User: A tryptophan on a helix, with arginines nearby, marks this site on a Toprim domain-containing protein from Nitrososphaerota. How does the nanobody meet it?

Target: MVEVDQGGVRGSGVKASRRRVDLLDAFMDLVWKLALESRCGTPIIVEGKRDAESLRRLGVRGEIILLRSIRGVRRLFEGREVGRVILLMDLDREGERAMKLVKKSLEGVVGEVDTSYWRRLHAFKSLGFTQIENLHRIPEKILPRNSHP

Starting nanobody: DVQLVESGGGLVQAGGSLRLSCAASGFTFSSTSMYWGRQAPGKGREWVSGINVNINYAAYASSVKGRFTISRDNAKNTLYLQMNNLKPEDTALYYCVKENDIGFSYNVKPSDLDYWGQGTQVTVSS

A model of the two together, with the target as the first chain:
């Protein structure tokens, strides 16, 4: 049997605080749900290639759309029947502005513009996290592991 | 040729336990993320549990967390699901699921993302 981290039931990491273990579990639950939405065909909009690569490392495997321009994104969806799209801009002031502009631009074009994953990621800003391109690094920021030379 | 063969299903009373196995072949098992899905009668497919090899982490649907344990044996190319404290609501056809390699493609159809086995039936009687 190969040992795999089982979430809140694993037998290792006894030195980690209860708070850090709970934070890791919350992060991984968010990633699990995001990955499932993606697998079921919900597109995700991010700012750039490095953001998409970070999501891929976390197991987000469905369609990822790079935000090249507000008008470009709207045009992409006008030719499609899309019920739901997820927005994941950076968690800084510019990203918050982009979240609002993209959401407004897609009104009437898609059924729902989901910002809930973006809002849930704010729980991790205390770790210095603001860039989606660093999303895959959050587990190590919460519970650093040995042997990453 | 990719092959996923599920086994270990059956009839069990509520509160009982079962261990599902999935024998895998035709791909590099140790570097491939694997999942269990299920489909109850008259319902859509539901993702139950999975192992992400990139971050070496097992995740669970909220409905099974604390009762089910996913594991893998890379030497035997076998994925497992230990199911404890089974409930009638767990009655379903259980599928072994393999993540397909899509590289960094951005426009991938959902049907191309995963390969599903034939499934093994689990029936939990009250």
């Amino acid at each position: 049997m190969v040992e795999v981290d089982q979430g809140g039931v694993r037998g290792s990491g006894v030195k980690a605080s209860r708070r850090r273990v709970d934070l890791l579990d919350a992060f991984m639950d968010l990633v699990w749900k995001l990955a499932l939405e993606s697998r079921c065909g919900t597109p995700i909009i991010v700012e750039g290639k490095r953001d998409a690569e970070s999501l891929r490392r976390l197991g987000v495997r469905g369609e990822i759309i790079l935000l090249r321009s507000i008008r470009g994104v709207r045009r992409l969806f006008e030719g499609r029947e899309v019920g739901r799209v997820i927005l994941l801009m950076d968690l800084d002031r510019e990203g918050e502005r982009a979240m609002k502009l993209v959401k407004k631009s897609l009104e009437g074009v898609v059924g729902e513009v989901d910002t809930s994953y973006w809002r849930r990621l704010h729980a991790f800003k205390s770790l210095g996290f603001t860039q989606i391109e660093n999303l895959h690094r959050i587990p190590e920021k919460i519970l650093p592991r040995n042997s990453h030379p | 040729d990719v092959q996923l063969v599920e086994s270990g299903g059956g009839l069990v009373q509520a509160g009982g336990s079962l261990r599902l196995s999935c024998a895998a072949s035709g791909f590099t098992f140790s570097s491939t993320s694997m999942y269990w899905g299920r489909q109850a009668p008259g319902k859509g497919r539901e993702w139950v549990s999975g192992i992400n090899v990139n971050i070496n982490y097992a995740a669970y649907a909220s409905s099974v967390k604390g009762r089910f344990t996913i594991s893998r044996d890379n030497a035997k190319n076998t994925l497992y699901l230990q199911m404890n404290n089974l409930k009638p609501e767990d009655t379903a056809l259980y599928y072994c699921v393999k993540e397909n390699d899509i590289g960094f493609s951005y426009n991938v159809k959902p049907s191309d993302l995963d390969y599903w086995g034939q499934g093994t039936q689990v029936t939990v009687s009250s």

Reply: Every structure and outcome here is a prediction, with no binding measurements behind it. Numbering is sequential along each chain, not by an antibody scheme. Binder Y35, W47 and A59 surround that tryptophan, target W32. CDR2 also covers target L24, M28 and L58, while CDR3 forms salt bridges with target R39 and R61.

User: What does A59G/D114Y do?

Reply: It comes out ahead in the prediction and becomes the baseline. In CDR3, Y114 rests against target R39, replacing aspartate's salt bridge. In CDR2, G59 only grazes target W32, which alanine packed against. The pose shifts too, so neither mutation can take sole credit.

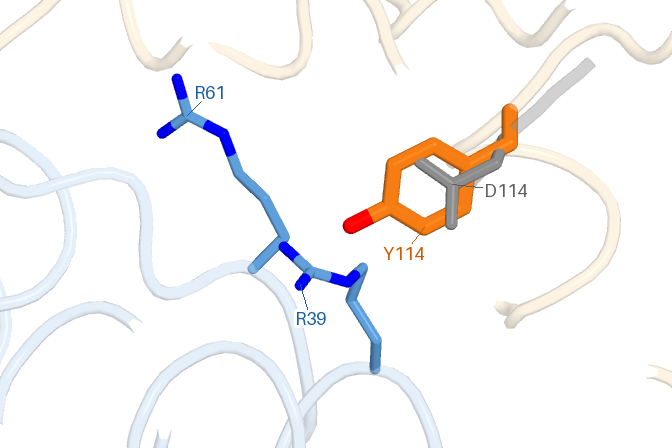
D114Y beside target R39 and R61, with the old side chain gray, the new one orange and target residues blue. Here and below, any dashes link polar atoms that lie close in one sampled model; only those that persist from model to model count as bonds in the text.

User: And N54W/I102W/S105D?

Reply: Predicted affinity is lower. In CDR2, W54 still touches target R57 but lacks asparagine's hydrogen bonds to the R57 backbone and R61. In CDR3, position 102 trades target R61 for R56, and 105 loses its backbone bond to R56. Added bulk apparently fails to replace these bonds.

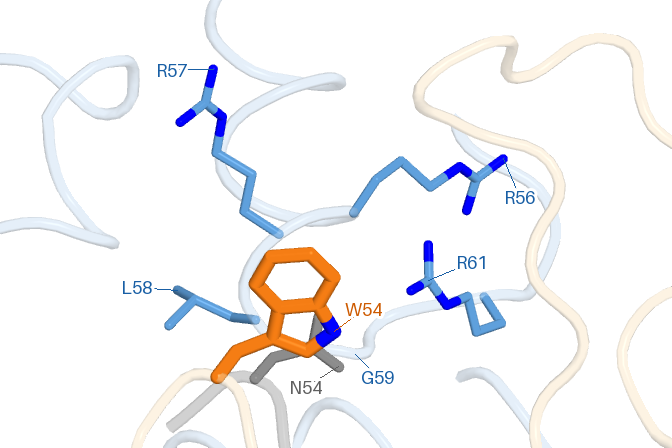
N54W near target R57, L58 and R61.

User: How about G59V/E99V/S105T?

Reply: This mutant falls far behind in the prediction, with no reliable placement on the target. Valine cannot keep the salt bridge from CDR3's E99 to target R61, which may contribute.

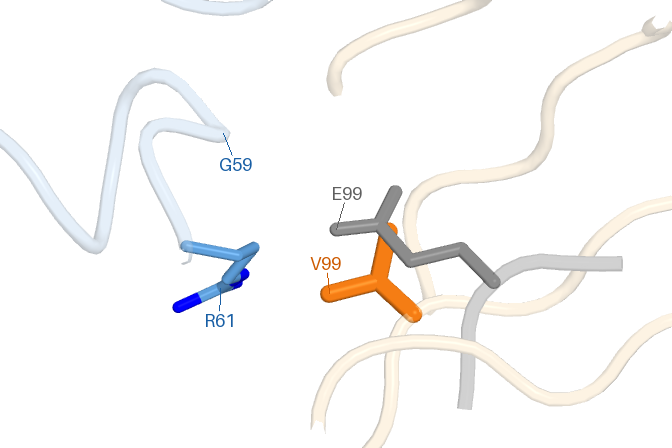
E99V with target G59 and R61.

User: What happens with Y35E/N54E/Y57W?

Reply: It is expected to reduce affinity sharply, and its pose is uncertain. In the baseline, CDR1's Y35 and CDR2's Y57 both contact target W32. Replacing one with a charge and enlarging the other could disturb that packing.

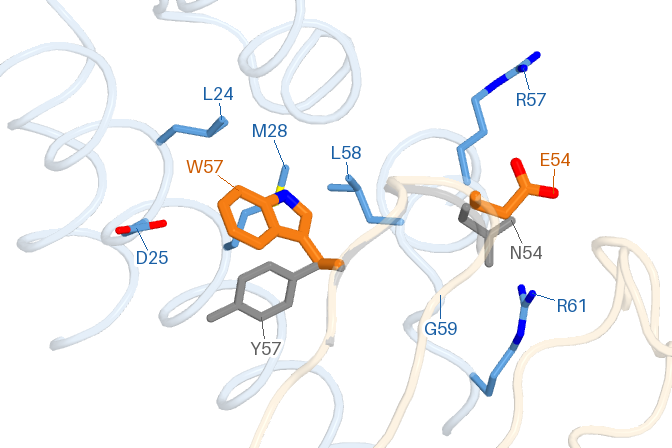
Y57W and N54E, laid onto the baseline pose, near target M28, R57 and R61.

User: And G50W/G59M?

Reply: Predicted affinity is much lower, and no dependable complex emerges. Both CDR2 glycines lie at the edge of target W32, so there may be too little room for large side chains.

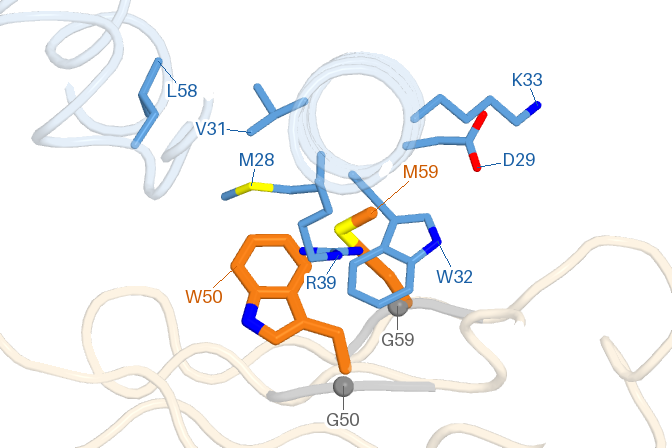
G50W/G59M, overlaid on the baseline pose, around target M28, W32 and R39.

User: What about Y35I/N54F/I55M?

Reply: It comes out behind in the prediction. Binder I35 keeps tyrosine's contact with target R39 but loses W32, while M55 touches the same residues as isoleucine. F54 spreads over target R57, L58, G59 and R61 without asparagine's hydrogen bonds, again suggesting that packing is a poor substitute there.

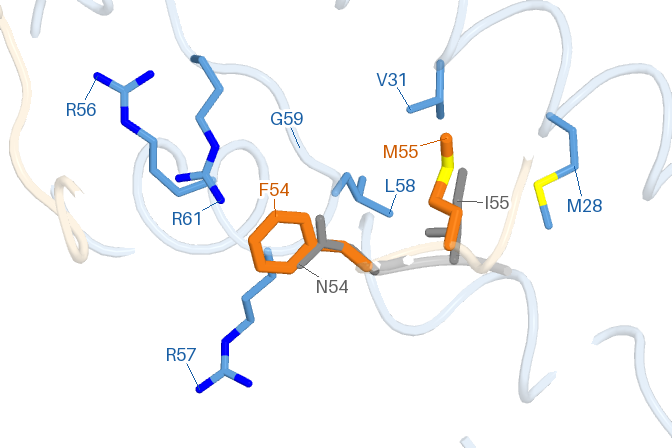
N54F and I55M beside target M28, R57, L58 and R61.

User: How does N54G/G59A/E99D fare?

Reply: A large drop in affinity is predicted, with the pose unresolved. Glycine removes the binder side chain that bonds to target R57 and R61, and aspartate shortens the acid reaching R61. The mutations' separate effects are unknown.

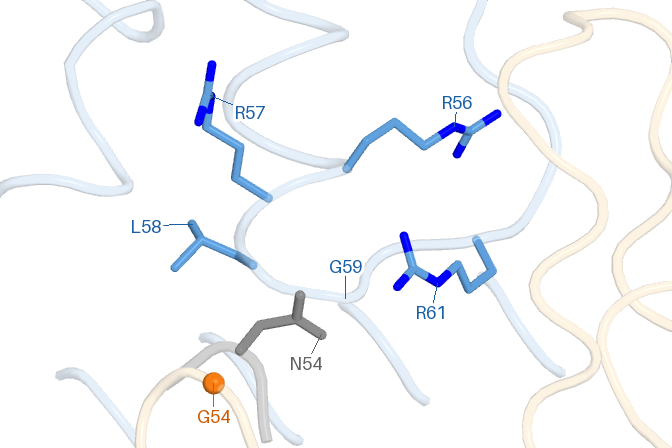
N54G, placed on the baseline pose, near target R57, L58 and R61.

User: And Y35I/Y106W/N107P?

Reply: It lands far behind in the prediction, without a trustworthy pose. In the baseline, binder Y106 touches target A52 and bonds through its backbone to R56. The earlier mutant containing Y35I retained a pose, so the larger ring or the proline may be distorting CDR3.

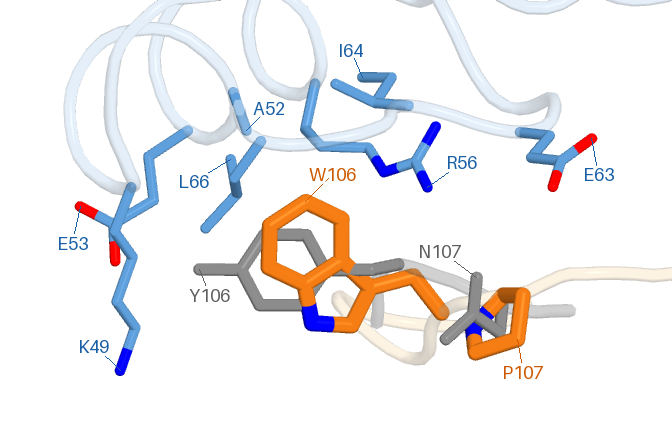
Y106W and N107P near target A52, R56 and I64.

User: What does G50R/N54S/Y57A do?

Reply: Predicted affinity falls steeply, and the binder has no clear placement. Alanine removes the ring covering target M28, D29 and W32, while arginine brings bulk and charge beside W32. Either could hurt, as could shortening binder N54.

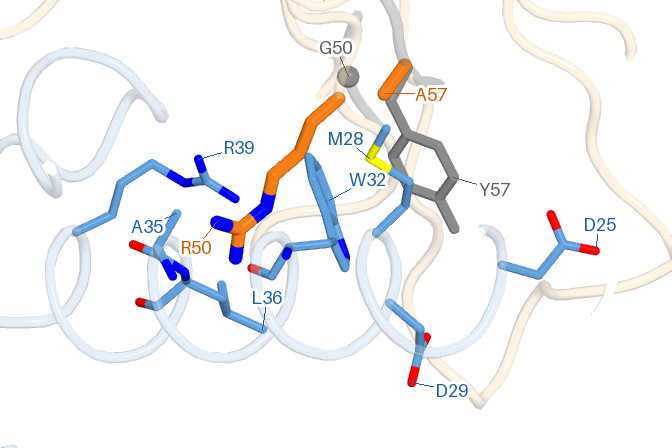
Y57A and G50R, laid onto the baseline pose, near target M28, W32 and R39.

User: And N56P alone?

Reply: It is expected to enhance affinity and joins the baseline. Neither residue at this CDR2 position holds a steady target contact, so proline may act by shaping the loop. The pose shifts: binder W47 reaches target W32, N52 bonds to the target R57 backbone, and Y57 meets target L24. Some packing is lost, including binder Y35 against W32.

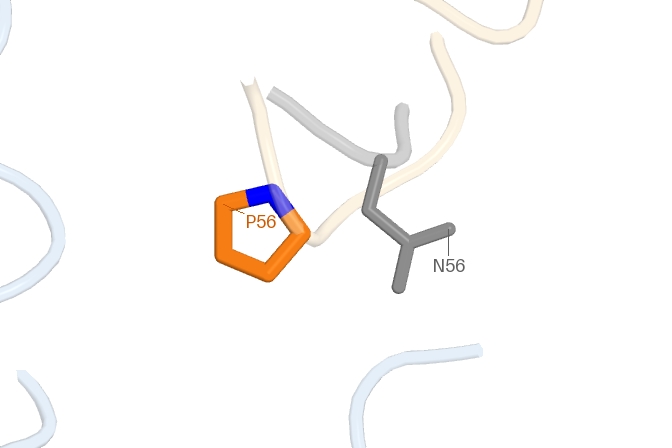
N56P, with no target residue close enough to draw.

User: What about N52Y?

Reply: Predicted affinity is far lower. Tyrosine lies against target M28, L58 and G59 but gives up asparagine's hydrogen bond to the R57 backbone, and neighbouring binder N54 loses its bond there too. As a single mutation, this is the clearest sign that these bonds matter more than extra packing.

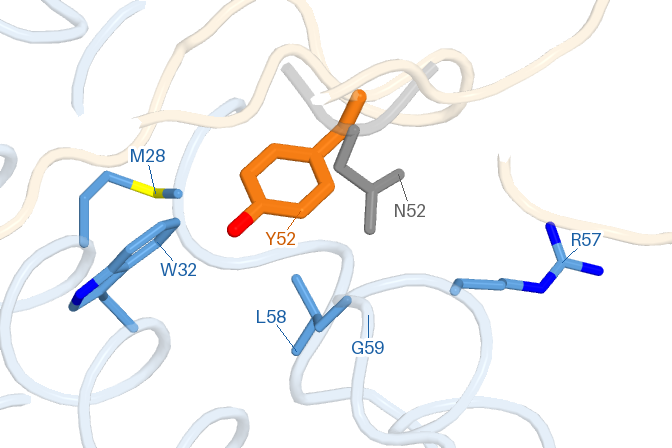
N52Y among target M28, R57, L58 and G59.

User: How does Y57I/A58P/G59A do?

Reply: The prediction puts it ahead, and all three mutations carry forward. Binder I57 keeps target L24 and M28 but releases P139 and L143, while P56 picks up L143. Binder P58, like alanine, only skims M28, and the restored A59 sits against target W32. Together they may give CDR2 a snugger, stiffer fit.

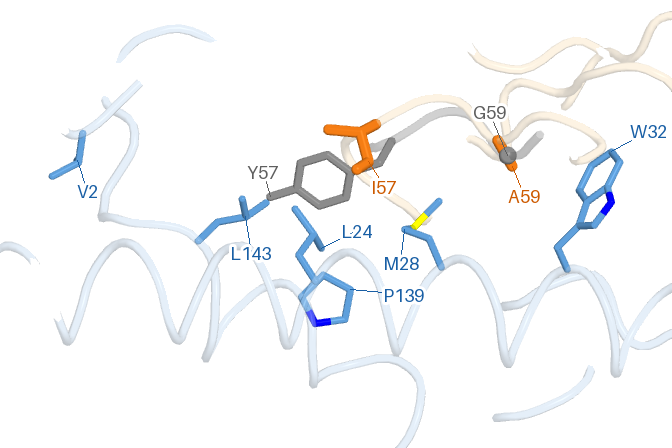
Y57I and G59A beside target L24, M28 and W32.

User: And S105G/V108E/Y114F?

Reply: It is expected to reduce affinity greatly, leaving no credible pose. Phenylalanine lacks the hydroxyl with which binder Y114 probably bonds to target R39, and glycine may loosen CDR3 near target R56. Binder V108 has no stable contact to lose.

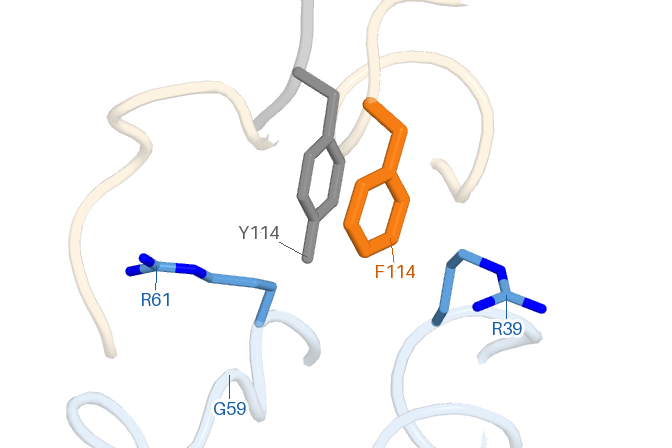
Y114F with target R39, G59 and R61.

User: What happens with T32Y/E99D/K109S?

Reply: Predicted affinity is higher, making this the baseline. Binder D99 keeps glutamate's salt bridge to target R61, though not its packing. Binder D101 and F104 gain a salt bridge and a backbone hydrogen bond to R61, respectively, as N100 and I102 let go of it. This rearrangement may explain the gain. Binder positions 32 and 109 have no lasting target contact before or after, so their role is unclear.

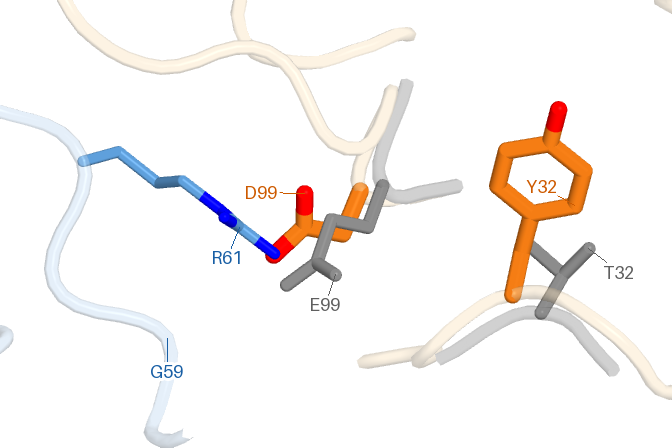
E99D and T32Y, shown with target G59 and R61.

User: And G103I/Y114R?

Reply: It comes out far behind in the prediction, with no settled pose. Binder Y114 lies against target R39 and R61, where another arginine would probably be repelled. Isoleucine may also restrict a CDR3 bend that glycine allows.

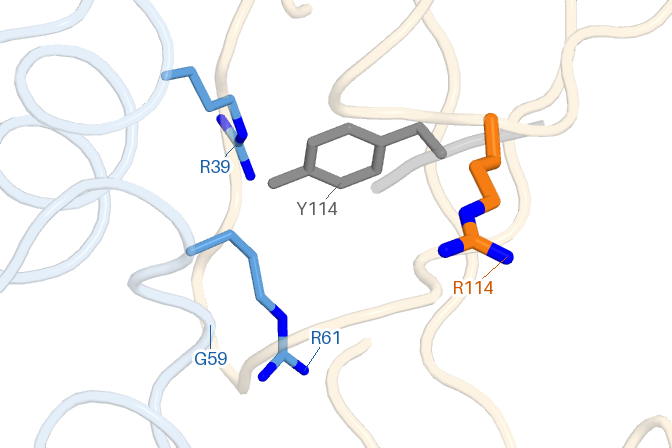
Y114R, overlaid on the baseline pose, near target R39 and R61.

User: Which design is best overall, and what does this target want?

Reply: The best carries T32Y/N56P/Y57I/A58P/E99D/K109S/D114Y, with position 59 back at alanine. It is far ahead of the start in the prediction, and its interface is modelled with confidence.

Final nanobody: DVQLVESGGGLVQAGGSLRLSCAASGFTFSSYSMYWGRQAPGKGREWVSGINVNIPIPAYASSVKGRFTISRDNAKNTLYLQMNNLKPEDTALYYCVKDNDIGFSYNVSPSDLYYWGQGTQVTVSS

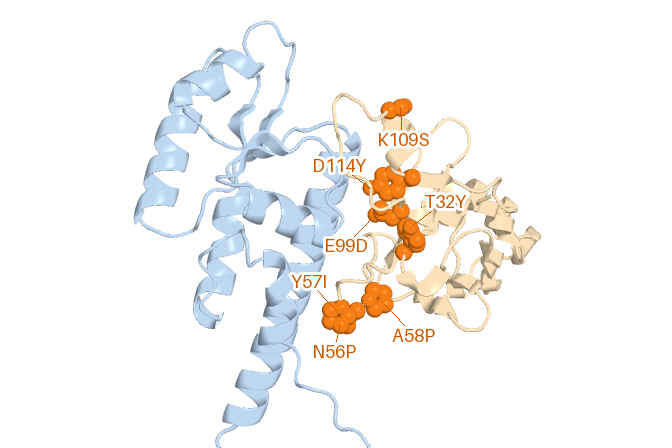
The whole final complex, with the target pale blue, the binder pale orange and side chains that differ from the start as orange spheres.

The predictions favor binder aromatics Y35 and W47 around target W32, with small residues at binder 50 and 59. Hydrophobic I55 and I57, in a CDR2 with proline at 56, suit the patch around target M28. Asparagines at binder 52 and 54 supply hydrogen bonds to the target backbone at R57 and L58. In CDR3, acids at 99 and 101 pair with target R61, and tyrosine at 114 bridges target R39 and R61.

They disfavor trading the asparagines' hydrogen bonds for aromatic bulk, most clearly at binder 52. Large side chains at binder 50 or 59, losing the acid at 99 and a positive charge at 114 also look unfavorable, though each appears only alongside other mutations.